Helical minibinder variants against a pectinesterase inhibitor domain

The site poses a problem of charge. Its largely helical surface is crowded with aspartates and glutamates, interspersed with small polar residues and a few hydrophobic ones, and a binder must compensate for the water it strips from them. The target is a pectinesterase inhibitor domain-containing protein from Lamiales.

Target sequence: MITNQVSSSGIVRPSTKKYHASEYIQKSCKKTLYPDLCNKSLAKYSTKIKTNPKTLATAALLVAFNTTQSTYKILRNLSRNRALNPGEKEGLLECVEEVSDSVYELQKSFKELFFSRKGLKFELQMNDIQTWVSAALTDDDTCMDDFRASGRMNILVRGLVLRIARLSSIALSFINMYGV

The starting binder has 70 residues and meets the site with two arginine-rich helices.

Starting sequence: DLRERLRSRIERGARHLAWVINKLARAIRALDPGDPISVQRVQRARDRVVRRAEKFRRSVGRVVRRIARQ

This is the structural model for those sequences.
């Protein structure tokens, strides 16, 4: 804390462009299991979201989808590392498949939610979206099964996948609230 | 330790599969053959059950094969 002598002027400009979540987002995020992550991940969408529940759910799902896709790419690159022992490689390849499936499910969810509207098919659309996001959570959990032990690789992979699972959980919370 | 992972996959996969089967059962109880939305709800629920069952089979199979190689 007090050791930041070098950064007296070298610290990045104060967070004048750092986004702060709107009151609507803050209140909404308190209803999720992960309020801090929710606020941080949605703050930059405050203007687009305003107080619209559909836009809130859509933004949360977009964040989950984009982050899961980025995580997939990271895991795939890790799986190609020549230094992996056979057990690490096998676990990483399984996790790559699980997160790839999670990406697919989140993509389907986002597309369906984005084009949804209140009407005759609304309940059907919300049911499909809820089911796909729940499946993505299950896929993320399955990946983490192989990385529960101690070790640098396990901590890295578990951290990455836990984060995307939490983002999907946040999205699911808002989808459930919107679909009422 | 592999056996614990198999148990965890079986429990998680079975729980999720049961959940989608329950959605199918509810859709069937509400089925009105003269209502196309009602029919579509059953068809979508069935397709989800089929997809999740196949995924469950793949996931469990990987762990079982790893145990067999020990």
């Amino acid at each position: 804390m007090i050791t930041n002598q070098v950064s007296s002027s070298g610290i990045v400009r104060p967070s004048t462009k750092k986004y702060h979540a709107s009151e609507y987002i803050q209140k909404s995020c308190k209803k999720t299991l992960y309020p801090d992550l929710c606020n941080k991940s949605l703050a930059k969408y405050s203007t687009k979201i305003k107080t619209n529940p559909k836009t809130l759910a859509t933004a949360a799902l977009l964040v989950a989808f984009n982050t899961t896709q980025s995580t997939y790419k990271i895991l795939r690159n890790l799986s190609r590392n020549r230094a992996l022992n056979p057990g690490e490689k096998e676990g990483l390849l399984e996790c790559v498949e699980e997160v790839s499936d999670s990406v697919y499910e989140l993509q389907k969810s986002f597309k369906e939610l984005f084009f949804s509207r209140k009407g005759l098919k609304f309940e059907l659309q919300m049911n499909d979206i809820q089911t796909w996001v729940s499946a993505a959570l299950t896929d993320d959990d399955t990946c983490m099964d192989d990385f529960r032990a101690s070790g640098r690789m396990n901590i890295l992979v578990r951290g990455l996948v836990l984060r995307i699972a939490r983002l999907s959980s946040i999205a699911l919370s808002f989808i459930n609230m919107y679909g009422v | 330790d592999l056996r614990e992972r198999l148990r965890s996959r079986i429990e998680r996969g079975a729980r999720h599969l049961a959940w989608v089967i329950n959605k199918l059962a509810r859709a069937i109880r509400a089925l009105d053959p003269g209502d196309p939305i009602s029919v579509q709800r059953v068809q979508r629920a069935r397709d989800r059950v089929v997809r999740r069952a196949e995924k469950f089979r793949r996931s469990v199979g990987r762990v079982v094969r790893r145990i067999a190689r020990q």

Every structure and outcome here is computed, and none rests on a binding experiment. Mutations are always in the binder, and each variant is compared with its parent, the best design up to that point.

1. K55R changes a helix 2 lysine that forms salt bridges with target E98, D101 and D139. The mutation is predicted to be deleterious, and the parent stays. The variant cannot be placed reliably on the target, so its contacts offer no explanation, but keeping the charge is evidently not enough.

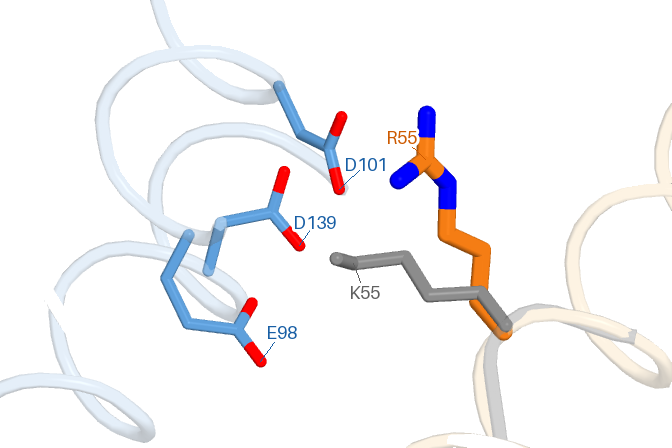
K55R laid onto the parent's pose, with the old side chain gray, the new one orange, and target E98, D101 and D139 blue. Each close-up shows one of several predicted models, with close polar atoms joined by dashes; the description keeps to bonds found in a majority of the models.

2. H16F replaces a helix 1 histidine that rests against target S134 and A135. The modelled interface improves greatly, and F16 is carried forward. Phenylalanine keeps those contacts and also reaches target T138. A nonpolar ring probably suits the methyl groups of this uncharged patch, and it costs less to remove from water than histidine.

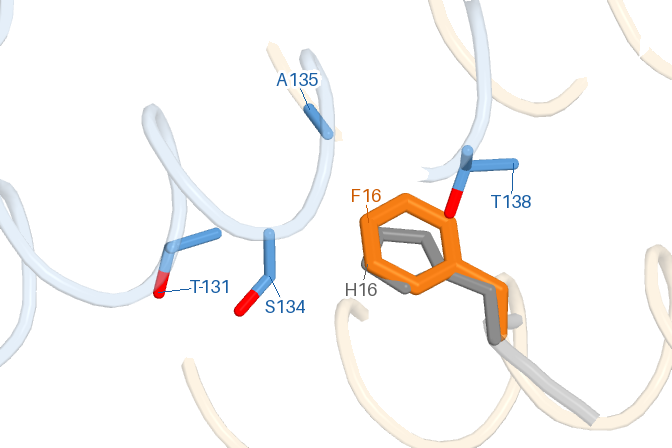
H16F beside target T131, S134, A135 and T138.

3. K23L alters a helix 1 lysine that lies against target N127 and hydrogen-bonds to it. The modelled interaction gets weaker, so K23 stays. Leucine only grazes target T131, and probably lacks both the reach and the hydrogen-bond donor that this polar spot calls for.

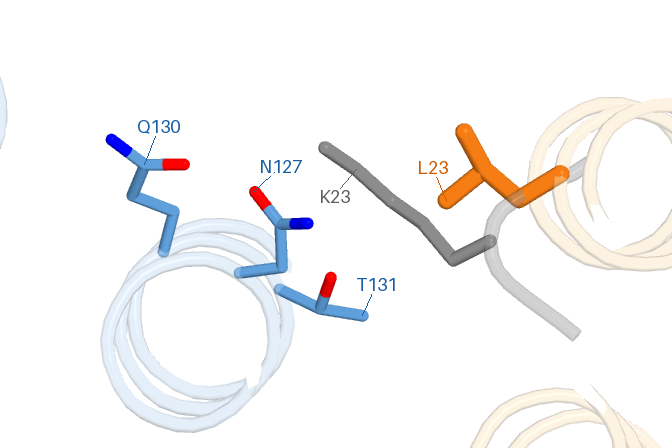
K23L with target N127, Q130 and T131.

4. R5L and Q40E come together. In the parent, R5 on helix 1 pairs with target D146, while Q40 on helix 2 has no lasting contact. The result is a predicted gain, and both are kept. L5 lies against target D145 and D146, and binder S8 gains a hydrogen bond to that D145. E40 touches target L124 and forms a salt bridge with target K121, a rare positive charge here. Either mutation, or both, could be responsible.

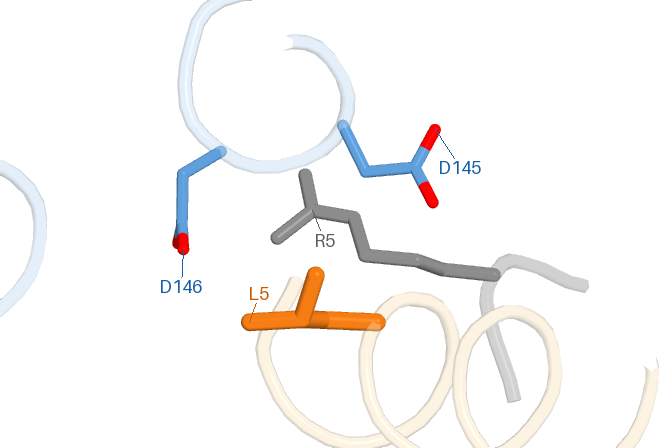
R5L next to target D145 and D146.

5. R62N and R69Y change the far end of helix 2, where R62 touches target E94 and pairs with target E97 and E98, and R69 pairs with target E90. By the model, this variant is far less likely to bind, and it is dropped. No dependable bound structure emerges. Removing positive charge opposite a glutamate cluster is a plausible cause, though the two effects cannot be separated.

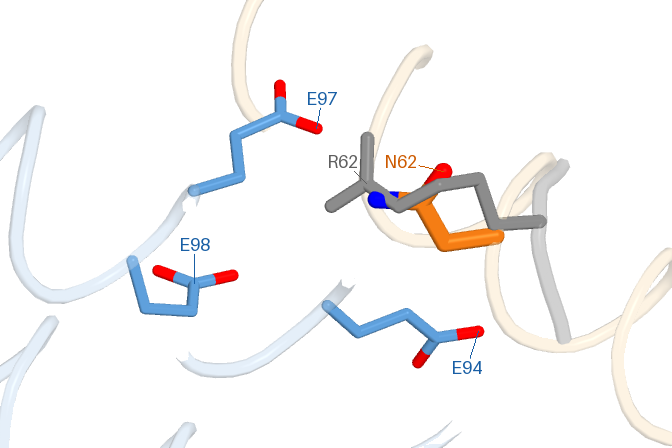
R62N laid onto the parent's pose, near target E94, E97 and E98.

6. I37V and S59H both fall in helix 2. I37 sits against target L120 and K121, and S59 brushes target E98 and T142. The modelled interface deteriorates, and neither is kept. V37 loses target L120, while H59 hydrogen-bonds to target E98 and leans on target T142. The cost may lie in reduced hydrophobic contact or in accommodating the larger histidine.

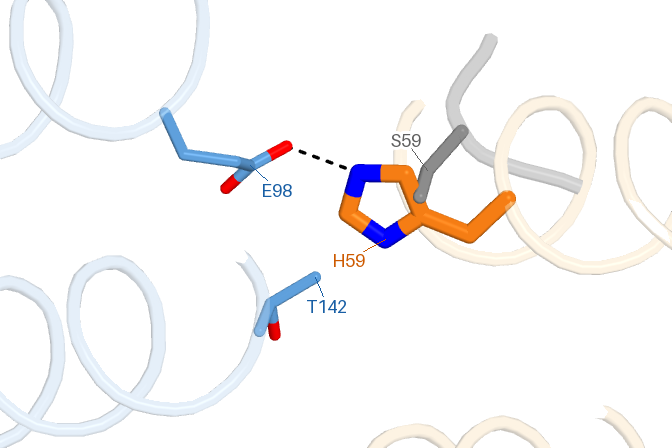
S59H with target E98 and T142.

7. R62Y replaces the arginine that lies along target E94 and pairs with target E97 and E98. It is predicted to be neutral, and the parent stands. Tyrosine rests on target E90 and E94 and hydrogen-bonds to target D146, which may offset the lost salt bridges.

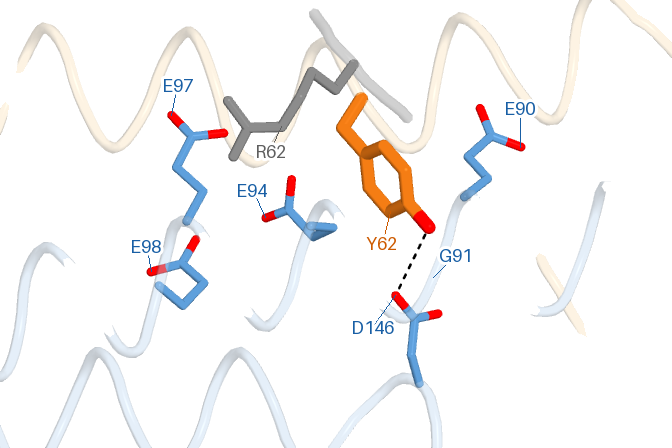
R62Y among target E90, G91, E94, E97, E98 and D146.

8. I37R puts a charged side chain where isoleucine meets target L120 and K121. The outcome is a predicted loss, so I37 remains. Arginine touches target L120 and hydrogen-bonds to its backbone, but leaves target K121. The new bond may not repay the lost packing and the cost of a positive charge near that lysine.

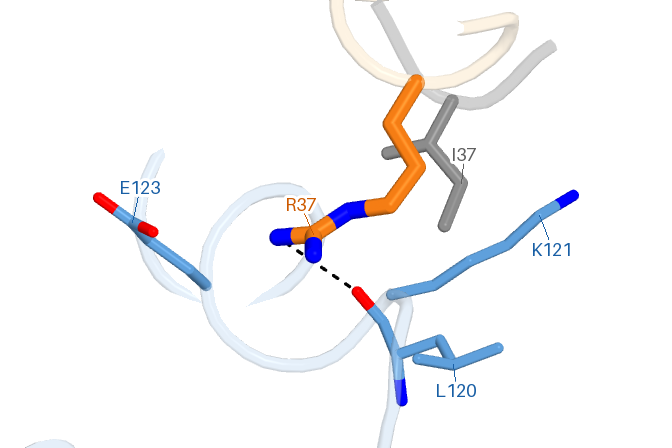
I37R near target L120, K121 and E123.

9. R52Q removes a helix 2 charge that pairs with target E105 and D139. The modelled interaction gets stronger, and this variant becomes the parent. Glutamine hydrogen-bonds to target E105, and binder K55 turns to the same glutamate, leaving target E98 and D101. Since salt bridges are lost overall, the benefit may come from less crowding of positive charges on the helix.

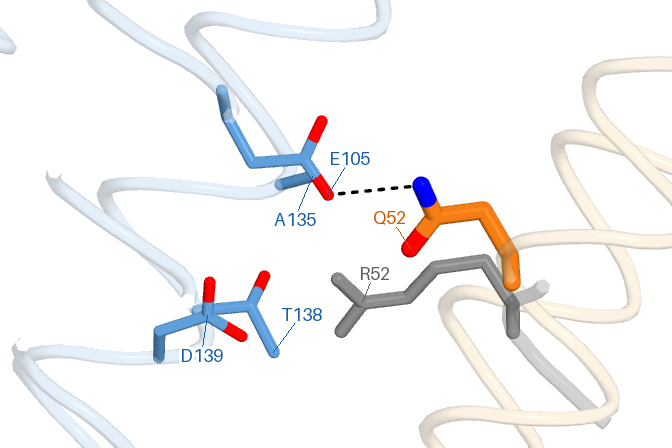
R52Q with target E105, A135, T138 and D139.

10. R9Q removes a helix 1 charge that pairs with target E94 and D146, on a side chain that also covers target T142. The mutation is predicted to be strongly deleterious and is dropped. Glutamine touches target T142 and D145 and hydrogen-bonds to the threonine's backbone. These neutral contacts apparently cannot replace a positive charge set among several carboxylates.

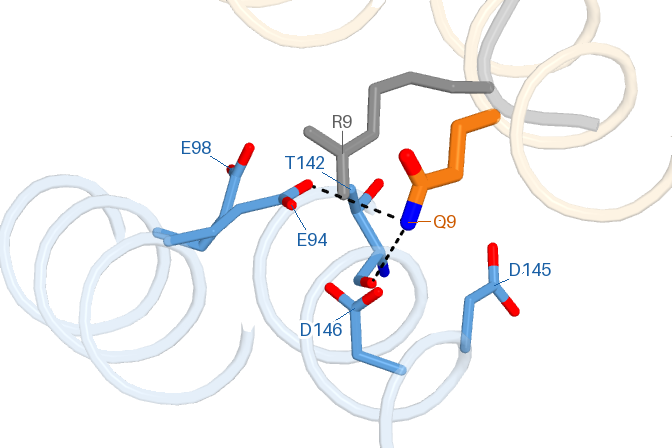
R9Q among target E94, E98, T142, D145 and D146.

11. I37R is now made in the parent carrying Q52, where I37 contacts target L120, K121 and L124. The modelled interaction is essentially unchanged, and I37 is retained. Arginine again bonds to the backbone of target L120 and loses target K121, but here it lies against both leucines. The contact with target L124 may explain why this parent tolerates it.

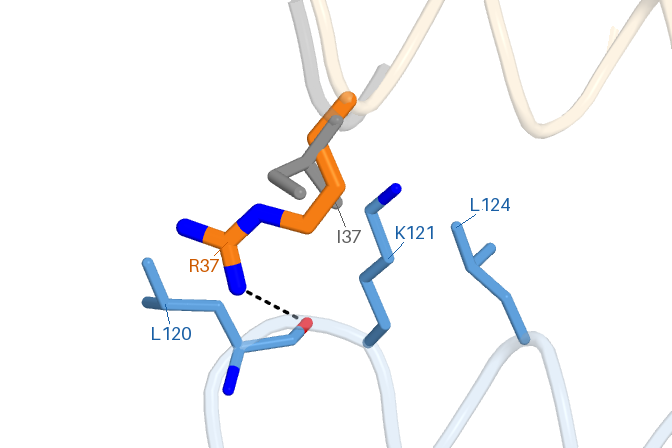
I37R beside target L120, K121 and L124.

12. E40Y replaces the glutamate that pairs with target K121 and touches target L124. The predicted loss is large, and E40 stays. Tyrosine finds no stable partner, binder I37 loses target L124, and binder R41 loses its salt bridge to target E123. The glutamate probably helps anchor this whole end of helix 2.

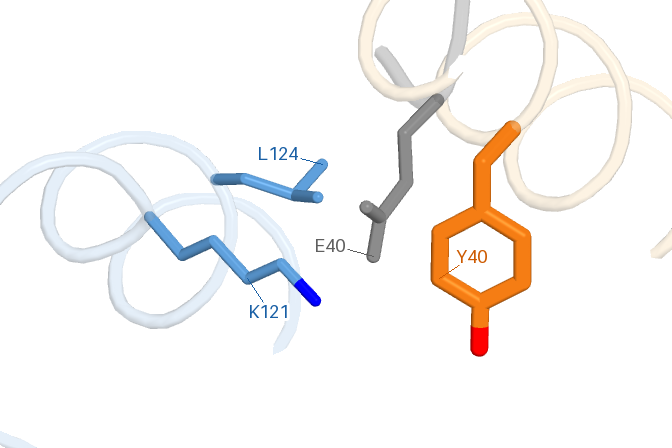
E40Y with target K121 and L124.

13. L5A shortens the leucine lying across target D145 and D146. The modelled interface deteriorates sharply, so L5 is kept. Alanine makes only glancing contact with target D145, and binder W19, Q52 and S59 lose contacts farther away. Bulk here seems to help seat the binder, even against acidic residues.

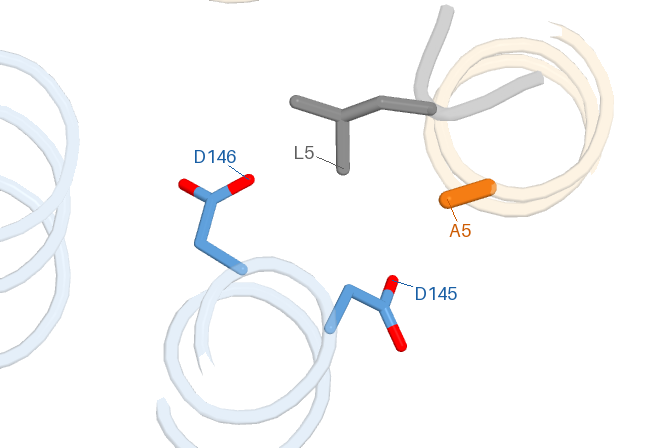
L5A next to target D145 and D146.

14. R51E reverses the charge of a helix 2 residue that leans on target Y104 and pairs with target E105. The mutation is predicted to be beneficial and is carried forward. E51 hydrogen-bonds to target W132, while binder R9, W19 and V20 gain contacts with target E98, Q130 and T131, respectively. The carboxylate likely suits the indole NH, and it may also ease repulsion among the binder's nearby basic residues.

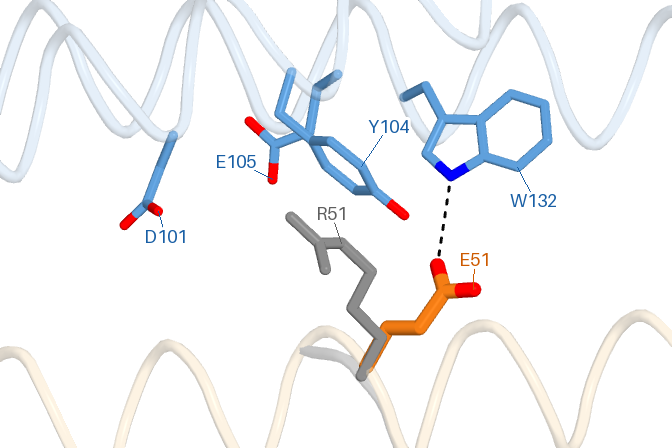
R51E with target D101, Y104, E105 and W132.

15. K23N changes the lysine that now hydrogen-bonds to target N127, Q130 and T131. By the model, the variant is about as likely to bind as its parent, which stays. Asparagine merely skims target T131, and binder W19 and V20 lose their newest contacts. The contacts do not explain why asparagine is tolerated when leucine, in an earlier parent, is not.

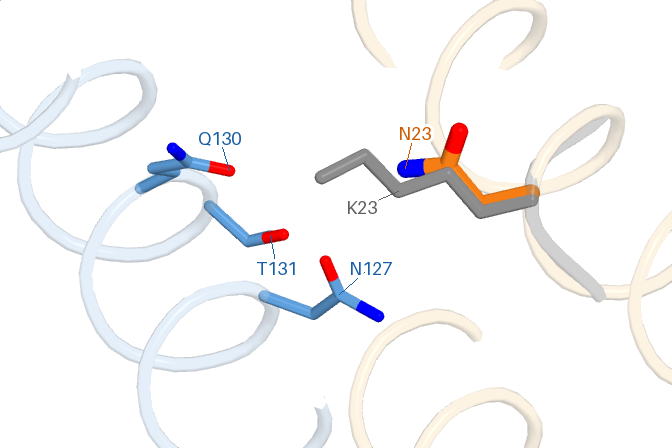
K23N near target N127, Q130 and T131.

16. A14I enlarges a helix 1 residue that has no regular contact with the target. The predicted effect is neutral, and A14 is retained. Isoleucine also stays clear of the target, which probably explains the result, although binder R12 gains a hydrogen bond to target T142.

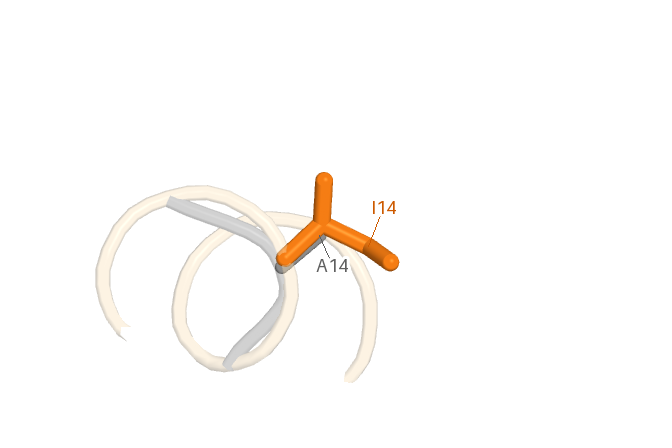
A14I, with no target residue close enough to draw.

The best design overall is variant 14, which carries R5L, H16F, Q40E, R51E and R52Q. By the model it is far more likely to bind than the starting design, and its interface is predicted with confidence.

Final sequence: DLRELLRSRIERGARFLAWVINKLARAIRALDPGDPISVERVQRARDRVVEQAEKFRRSVGRVVRRIARQ

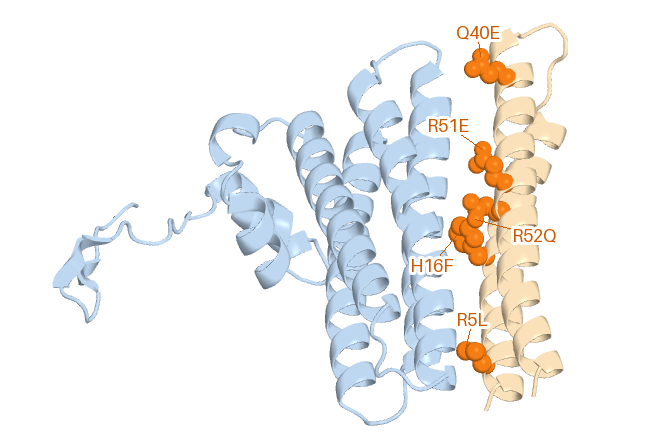
The final complex, with the target pale blue, the binder pale orange, and side chains that differ from the start as orange spheres.

The predictions favor a binder that meets this target's acids with selectively placed positive charge. The clearest cases are arginine at binder position 9, facing target E94, E98 and D146, and lysine at 55, facing target E105 and D139. Binder arginines 12, 41, 44, 48, 58, 62, 66 and 69 supply further salt bridges, though only 62 is varied alone, and it tolerates tyrosine. In the middle of helix 2, hydrogen-bonding side chains fare better than more arginines: glutamine at 52 for target E105, and glutamate at 51 for target W132.

Elsewhere the predictions favor a nonpolar ring at binder position 16 over target S134, A135 and T138, leucine's bulk at 5, isoleucine at 37 beside the target's leucines, an acid at 40 opposite target K121, and a polar residue at 23. They argue most strongly against alanine at 5, glutamine at 9, tyrosine at 40 and the combination of R62N with R69Y. They also disfavor leucine at 23, arginine at 55 and the pairing of I37V with S59H, while arginine at 37 is neutral at best.